The target was a Peptidase S24/S26A/S26B/S26C domain-containing protein from Sphingomonas.

Target sequence: MDDRQIIKAAWDAGRVTREQLAEALGVSVPSIGRLLREERQLKARERDAAFALIGVTKDIPEARRIPIIGLIAAGSWADAVQEPLGHTWTIKGGKNAFALRIDGDSMDRIALPGTSVVIDPDDRALLDGKQYAVMNELGEATFKTFRTDPARFEPASNNPRHKTITIGEDGFSIIGRAVEAVTDL

Starting minibinder sequence: MDEELRKELKEIAKQFEEFLEELRASGKSPAEKRRKINKFSEDLRKKSTSEESRAFIFFMAAFLEVLLSR

The two are predicted to dock like this:
Amino acid sequence: MDDRQIIKAAWDAGRVTREQLAEALGVSVPSIGRLLREERQLKARERDAAFALIGVTKDIPEARRIPIIGLIAAGSWADAVQEPLGHTWTIKGGKNAFALRIDGDSMDRIALPGTSVVIDPDDRALLDGKQYAVMNELGEATFKTFRTDPARFEPASNNPRHKTITIGEDGFSIIGRAVEAVTDL
Amino acid sequence: MDEELRKELKEIAKQFEEFLEELRASGKSPAEKRRKINKFSEDLRKKSTSEESRAFIFFMAAFLEVLLSR
């Protein structure tokens, strides 16, 4: 939305008058009229003054430092324990976000080995075309693309070793939605 | 490796292993077991001392679900 449209919406709602805007911006009332009709540009200083008057702030996403975990192919609970691999920064994935590092070819159509994939473990809603971290019947965590008709998790890999998981036929667990891939160069 | 973190992760894994045996013995429905896993996982994350162990708990909950499906 254009900043001028935000100011116009406040004026339309009766939250501010043209006279109040003119005083705050240090311009004439006719100049405010041209602004509200989008017949002149809004200077950055004018935007700041208008937004302060009407109580608007632009939200800036807060970056978080999240842990990177290696993929586990657990044959036992003892084998599942592994060292964290480090940290990365993200503005995505929600409050419980963490990253899984790709160290094989399970996602080689999308990302290179060594890429960290940010996971939102609270987002398990299945939407066609979206990517998920999924654990298969063997306890292997891999990345899949969800598709409908039939409902299934397709591999994102050219390696035929990675199989489609058909919902209703195969065992699996959803770890969470893959929302970002981060590669350090 | 941080030895305190390694100790915490091993304890978490042990607790999940014991919880799996409890769920297998319980006779509860799959939906009830899933709700119990979610609650168990949440409670462990609240007691967790690090972001690393909280992430590990999500991973272990997925592993538990797979083992129950076998």
């Amino acid at each position: 939305m254009d900043d001028r449209q935000i100011i116009k919406a406040a004026w339309d709602a009766g939250r501010v008058t043209r006279e109040q805007l003119a005083e705050a911006l240090g311009v004439s009332v006719p100049s405010i009229g041209r602004l509200l009709r989008e017949e002149r540009q809004l200077k950055a200083r004018e935007r700041d003054a208008a937004f302060a008057l009407i109580g608007v702030t632009k939200d800036i996403p807060e970056a978080r430092r999240i842990p990177i975990i290696g993929l586990i192919a657990a044959g036992s609970w003892a084998d599942a324990v592994q060292e964290p691999l480090g940290h990365t920064w993200t503005i995505k994935g929600g409050k419980n976000a963490f990253a899984l590092r790709i160290d094989g070819d399970s996602m080689d159509r999308i990302a290179l080995p060594g890429t960290s994939v940010v996971i939102d473990p609270d987002d398990r809603a299945l939407l066609d075309g979206k990517q998920y971290a999924v654990m298969n019947e063997l306890g292997e965590a891999t990345f899949k693309t969800f598709r409908t008709d039939p409902a299934r998790f397709e591999p994102a890999s050219n390696n035929p070793r990675h199989k489609t998981i058909t919902i209703g036929e195969d065992g699996f667990s959803i770890i969470g939605r893959a929302v970002e891939a981060v590669t350090d160069l | 490796m941080d030895e305190e973190l390694r100790k915490e992760l091993k304890e978490i894994a042990k607790q999940f292993e014991e919880f799996l045996e409890e769920l297998r013995a319980s006779g509860k429905s799959p939906a009830e077991k899933r709700r119990k896993i979610n609650k168990f996982s949440e409670d462990l994350r609240k007691k967790s001392t690090s972001e690393e162990s909280r992430a590990f708990i999500f991973f272990m909950a997925a592993f538990l679900e797979v083992l129950l499906s076998r």

Nothing was measured in the laboratory: every structure was predicted, and every outcome was judged from a computed score for the interface.

The first candidate changed Phe58 to Gln in the binder's third helix, and predicted binding was far weaker. The phenylalanine had rested against the target's Asn96, Phe98 and Pro121, whereas with glutamine the binder could not be placed reliably. A flexible, polar amide was probably a poor substitute for a ring on this largely nonpolar surface. The starting sequence remained the working design.

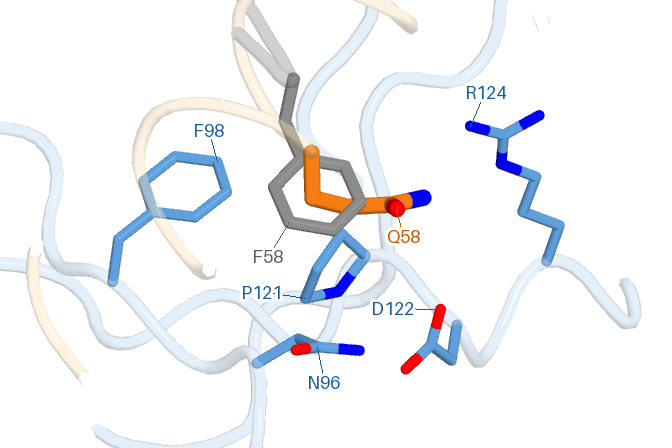
Binder Phe58 to Gln is shown near target Asn96, Phe98 and Pro121, with the old side chain gray, the new one orange and target residues blue. Dashes in these pictures mark polar contacts in a single prediction; the text counts only contacts that most of the models share.

A candidate combining Leu5 to Met in the first helix with Phe58 to Trp and Phe59 to Gln in the third was far inferior by the score. Leu5 had contacted the target's Pro84, and Phe59 its Met135, Ala141 and Ile175. No dependable binding arrangement emerged. Polarity at position 59 or extra bulk at 58 could have been responsible, but the edits were not separated.

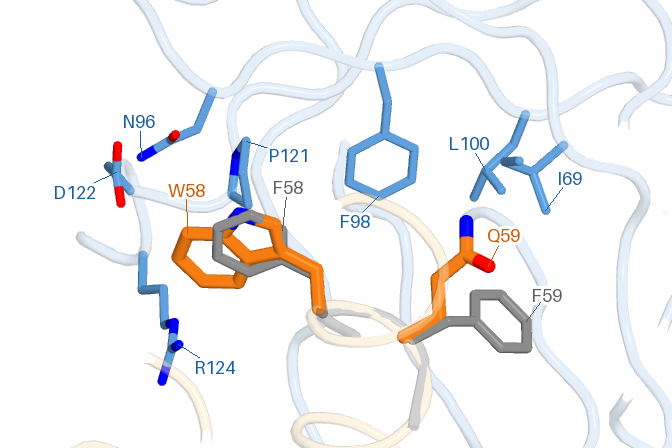
Binder Phe59 to Gln and Phe58 to Trp are overlaid on the earlier pose, near target Ile69, Phe98, Leu100 and Pro121.

Phe59 to Glu, made alone, underperformed severely in silico. Once more the binder's position was uncertain. Burying a carboxylate among nonpolar side chains strips it of water without supplying a partner, which suggested that this site needed a hydrophobic residue.

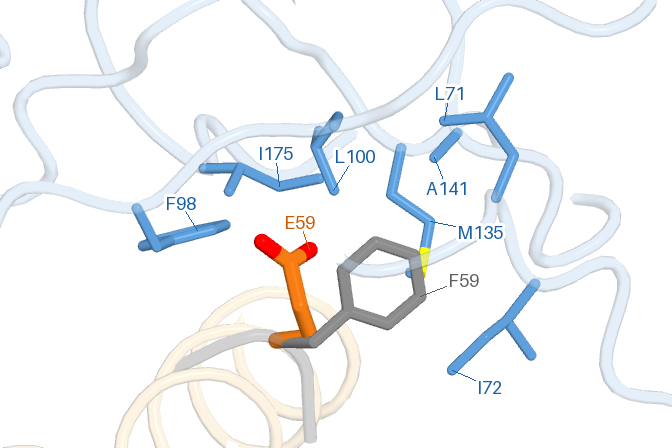
Binder Phe59 to Glu is overlaid on the earlier pose, near target Met135, Ala141 and Ile175.

The next candidate carried Glu51 to Asp, Phe63 to Arg and Leu67 to Glu, all in the third helix, and its predicted binding was stronger. Asp51 kept the contact with target Pro67 and formed a hydrogen bond to target His87, while binder Glu52 lost its own bond to that histidine. Phe63 had lain against the target's Ala74, Trp77, Met135 and Gly139; arginine retained Trp77 and Met135 and hydrogen bonded to the backbone of Gly75 and Ser76. Its long stem and polar tip plausibly suited this mixed surface. Glu67 only grazed target Trp77, against which the leucine had packed. No single edit could be credited, and all three entered the working design.

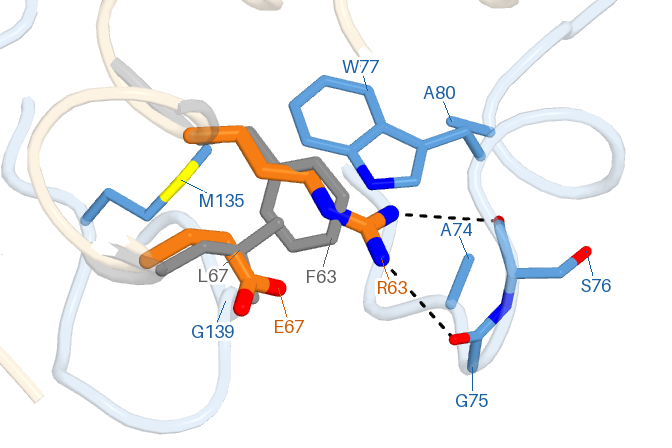
Binder Phe63 to Arg and Leu67 to Glu are shown with target Gly75, Ser76, Trp77 and Met135.

Asn38 to Trp, in the second helix, left predicted binding essentially unchanged. The indole lay against target Arg124, which the asparagine had scarcely reached, but the added contact brought no evident benefit and the edit was not retained.

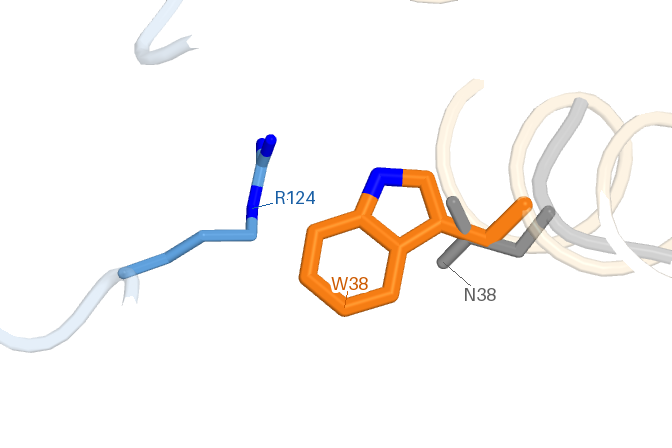
Binder Asn38 to Trp is shown beside target Arg124.

Together, the third-helix edits Glu52 to Gln, Arg63 to Ile and Glu65 to Lys were expected to hurt greatly. Gln52 added target Val81 to its contact with Pro84, but Ile63 touched only target Met135. Glu65 had formed a salt bridge with target Arg124 and a hydrogen bond to Ser173; lysine lost both and brought a positive charge near the arginine. The binder shifted, and its Met1 left target Glu83 while its Phe16 and Glu17 left target Trp77. Charge repulsion was a plausible contributor, though it was not isolated.

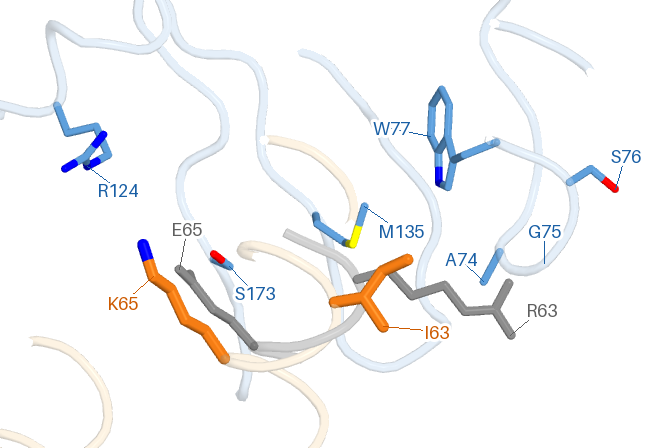
Binder Arg63 to Ile and Glu65 to Lys are shown with target Trp77, Arg124, Met135 and Ser173.

With Phe59 to Ile, the candidate outperformed the working design in silico. In that design the ring had contacted the target's Leu100, Ala141 and Ile175, whereas isoleucine met Ile69, Ile72 and Phe98. Binder Val66 also lost contact with target Asn136. Unlike glutamine and glutamate, isoleucine kept the site nonpolar, and its compact, branched shape may have fitted better than the ring. The edit was carried forward.

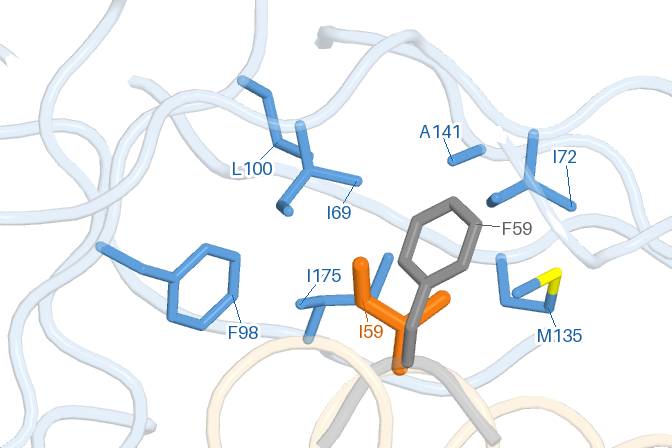
Binder Phe59 to Ile is shown among target Ile69, Ile72, Phe98, Leu100 and Ile175.

Changing Met1 to Gly at the amino terminus, with Phe56 to Glu and Arg63 to Glu in the third helix, made predicted binding much weaker. Glycine gave up the contacts with target Glu83 and Pro84. Glu56 put a charge against target Ala78 and Val81, replacing a ring that had covered Ala80 and Val81. Glu63 still touched target Trp77 and Met135 but made no hydrogen bonds to the nearby backbone. The binder's Asp51 also lost target His87, and its Met60 lost target Trp77 and Ala80. Acidic groups on a nonpolar surface probably contributed, although each edit's share was unknown.

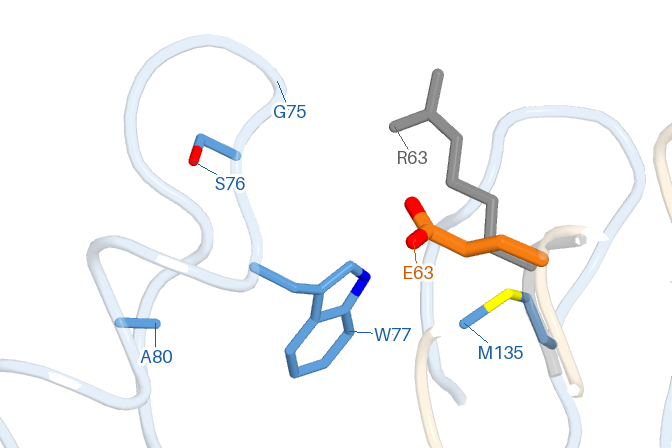
Binder Arg63 to Glu is shown with target Gly75, Ser76, Trp77 and Met135.

Ala13 to Leu and Glu17 to Lys in the first helix, joined by Arg63 to Lys, were about equal to the working design by the score. Leu13 made fuller contact with target Trp77 and Val81 than alanine had, and Lys17 stayed against Trp77. Lys63 also kept that tryptophan but lost target Met135 and the backbone hydrogen bonds, while target His87 switched from binder Asp51 to Glu52. Either the arginine's bonds were dispensable or the other changes compensated. The candidate was set aside.

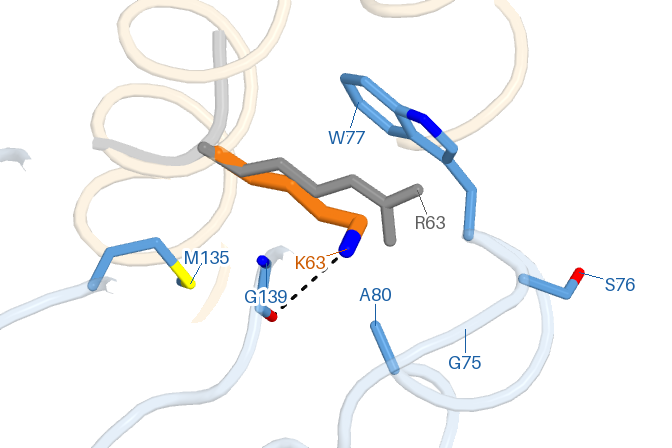
Binder Arg63 to Lys is shown near target Gly75, Ser76, Trp77 and Met135.

Phe58 to Tyr was expected neither to help nor to hurt, and was not adopted. Tyrosine preserved the packing against target Asn96, Phe98 and Pro121 and added a hydrogen bond to Asn96. Set beside the glutamine result, this suggested that the ring mattered more than hydrogen bonding.

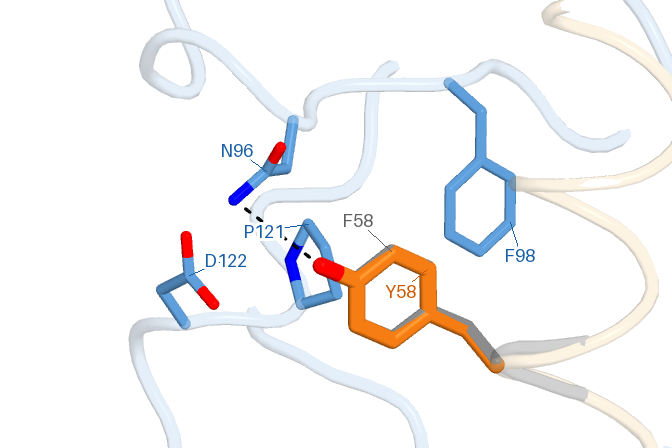
Binder Phe58 to Tyr is shown with target Asn96, Phe98 and Pro121.

A candidate with Ala13 to Val, Phe40 to Val and Ala61 to Ser, one edit in each helix, performed comparably in silico. Val13 rested on target Trp77, while positions 40 and 61 had no persistent target contact before or after. Binder Glu67 gained contact with Trp77, and binder Arg63 lost its bond to target Ser76. The working design was left as it was.

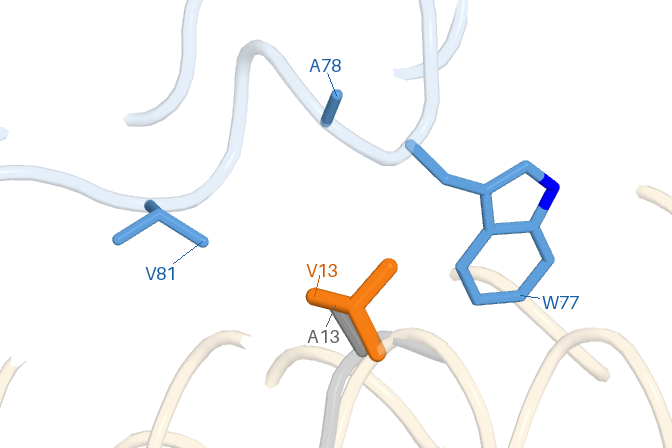
Binder Ala13 to Val is shown near target Trp77, Ala78 and Val81.

Combining Lys14 to Ala, in the first helix, with Phe58 to Tyr and Ala61 to Ser made little difference to predicted binding. Tyr58 again kept the ring's contacts and bonded to target Asn96, and positions 14 and 61 did not steadily engage the target in either form. None of these edits was kept.

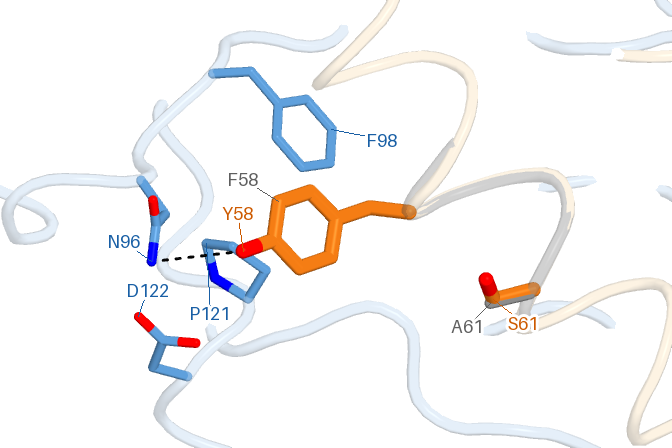
Binder Phe58 to Tyr and Ala61 to Ser are shown with target Asn96, Phe98 and Pro121.

Glu17 to Tyr, together with Ala55 to Tyr and Val66 to Asn in the third helix, was markedly inferior by the score. Position 17 lost target Trp77. Ala55 had sat against target Ile69 and Phe98, whereas the much larger tyrosine met Pro67 and Phe98 and bonded to the Ala97 backbone. Asn66 exchanged packing on target Met135, Glu137, Phe172 and Ser173 for hydrogen bonds to the backbone of Met135 and Asn136. The binder moved, drawing its Met1 and Leu5 away from target Pro84. Crowding at 55 or lost nonpolar packing at 66 may have outweighed the new bonds.

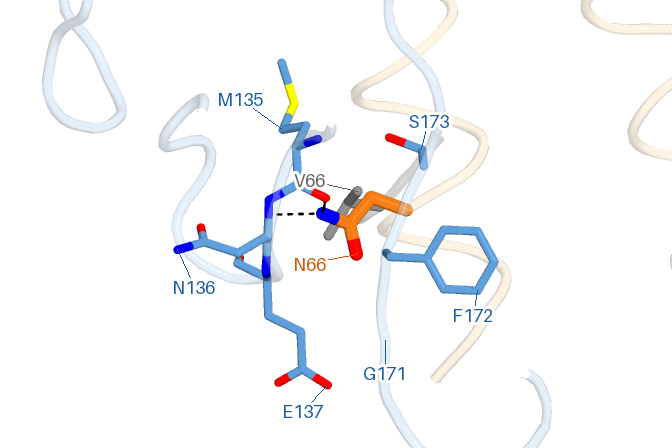
Binder Val66 to Asn is shown with target Met135, Asn136, Glu137 and Phe172.

After Leu9 to Met, in the first helix, predicted binding was about the same. Both hydrophobic side chains contacted target Val81, although binder Ile59 lost touch with target Ile69. Leucine was retained.

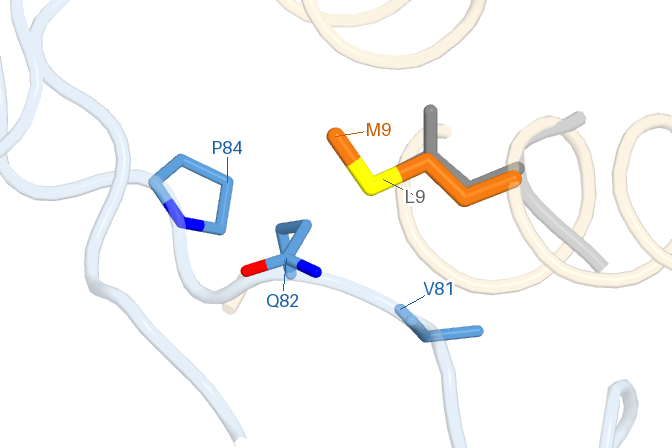
Binder Leu9 to Met is shown near target Val81, Gln82 and Pro84.

Asp2 to Asn, in the amino-terminal loop, was neutral by the score and was not carried forward. Neither residue made lasting contact with the target, so removing the charge presumably mattered little.

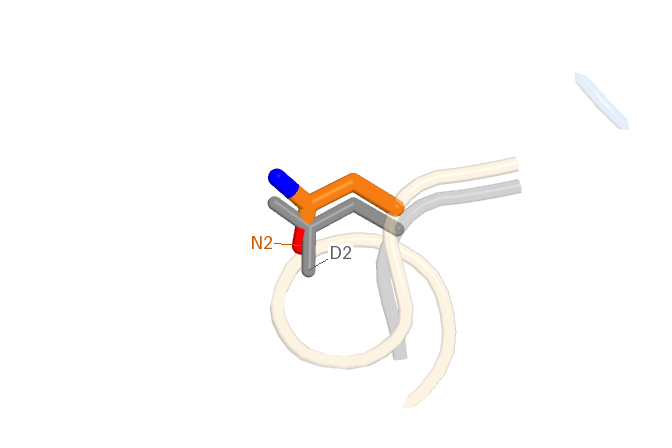
Binder Asp2 to Asn is shown with no target residue near enough to be drawn.

Glu52 to His roughly matched the working design in silico. Histidine kept the contact with target Pro84 and also reached Ile69, without an apparent advantage, so glutamate stayed.

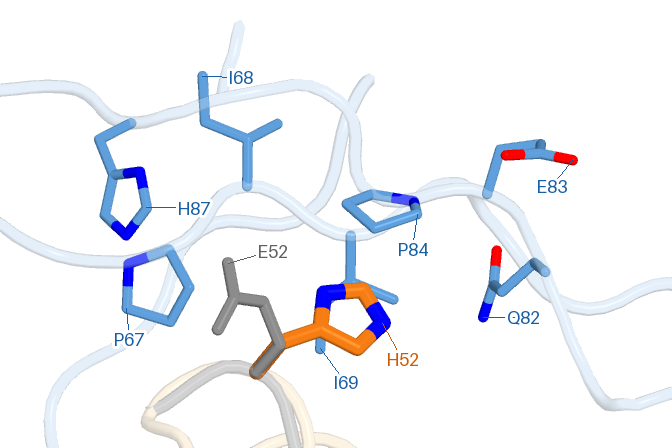
Binder Glu52 to His is shown with target Ile69, Pro84 and His87.

The best design overall carried Glu51 to Asp, Phe59 to Ile, Phe63 to Arg and Leu67 to Glu. It was superior to the start by the score, and its interface was predicted with confidence.

Final sequence: MDEELRKELKEIAKQFEEFLEELRASGKSPAEKRRKINKFSEDLRKKSTSDESRAFIFIMAARLEVELSR

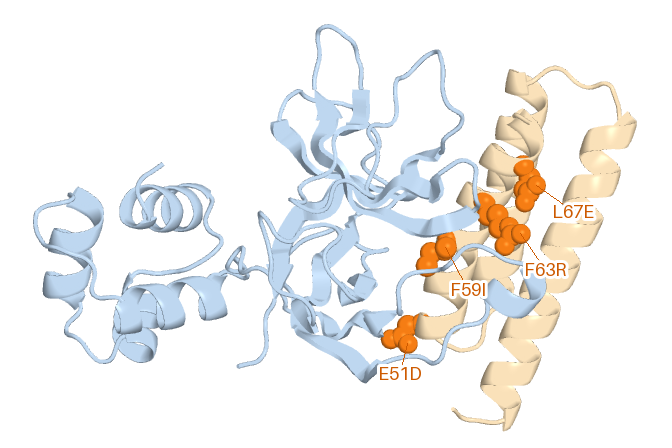
The whole final complex is shown with the target pale blue, the binder pale orange and the side chains that differ from the start as orange spheres.

The predictions favored a binder whose third helix presented a hydrophobic center with polar edges. At the center, they preferred isoleucine at 59 against target Ile69, Ile72 and Phe98, the only gain traced to a single edit, and phenylalanine or tyrosine at 58. Combined edits suggested, less firmly, keeping binder Ala55 small and Phe56 and Val66 nonpolar. At the edges, the favored design had an acid at 51 near target His87, glutamate at 65 opposite target Arg124, and a long basic side chain at 63 beside target Trp77, a ring also enclosed by binder Phe16, Glu17, Met60 and Leu64. The predictions argued most clearly against glutamine at 58 and a negative charge at 59, and more tentatively against acids at 56 or 63 and lysine at 65. Extra peripheral contacts at 13, 38 or 52 brought no predicted gain.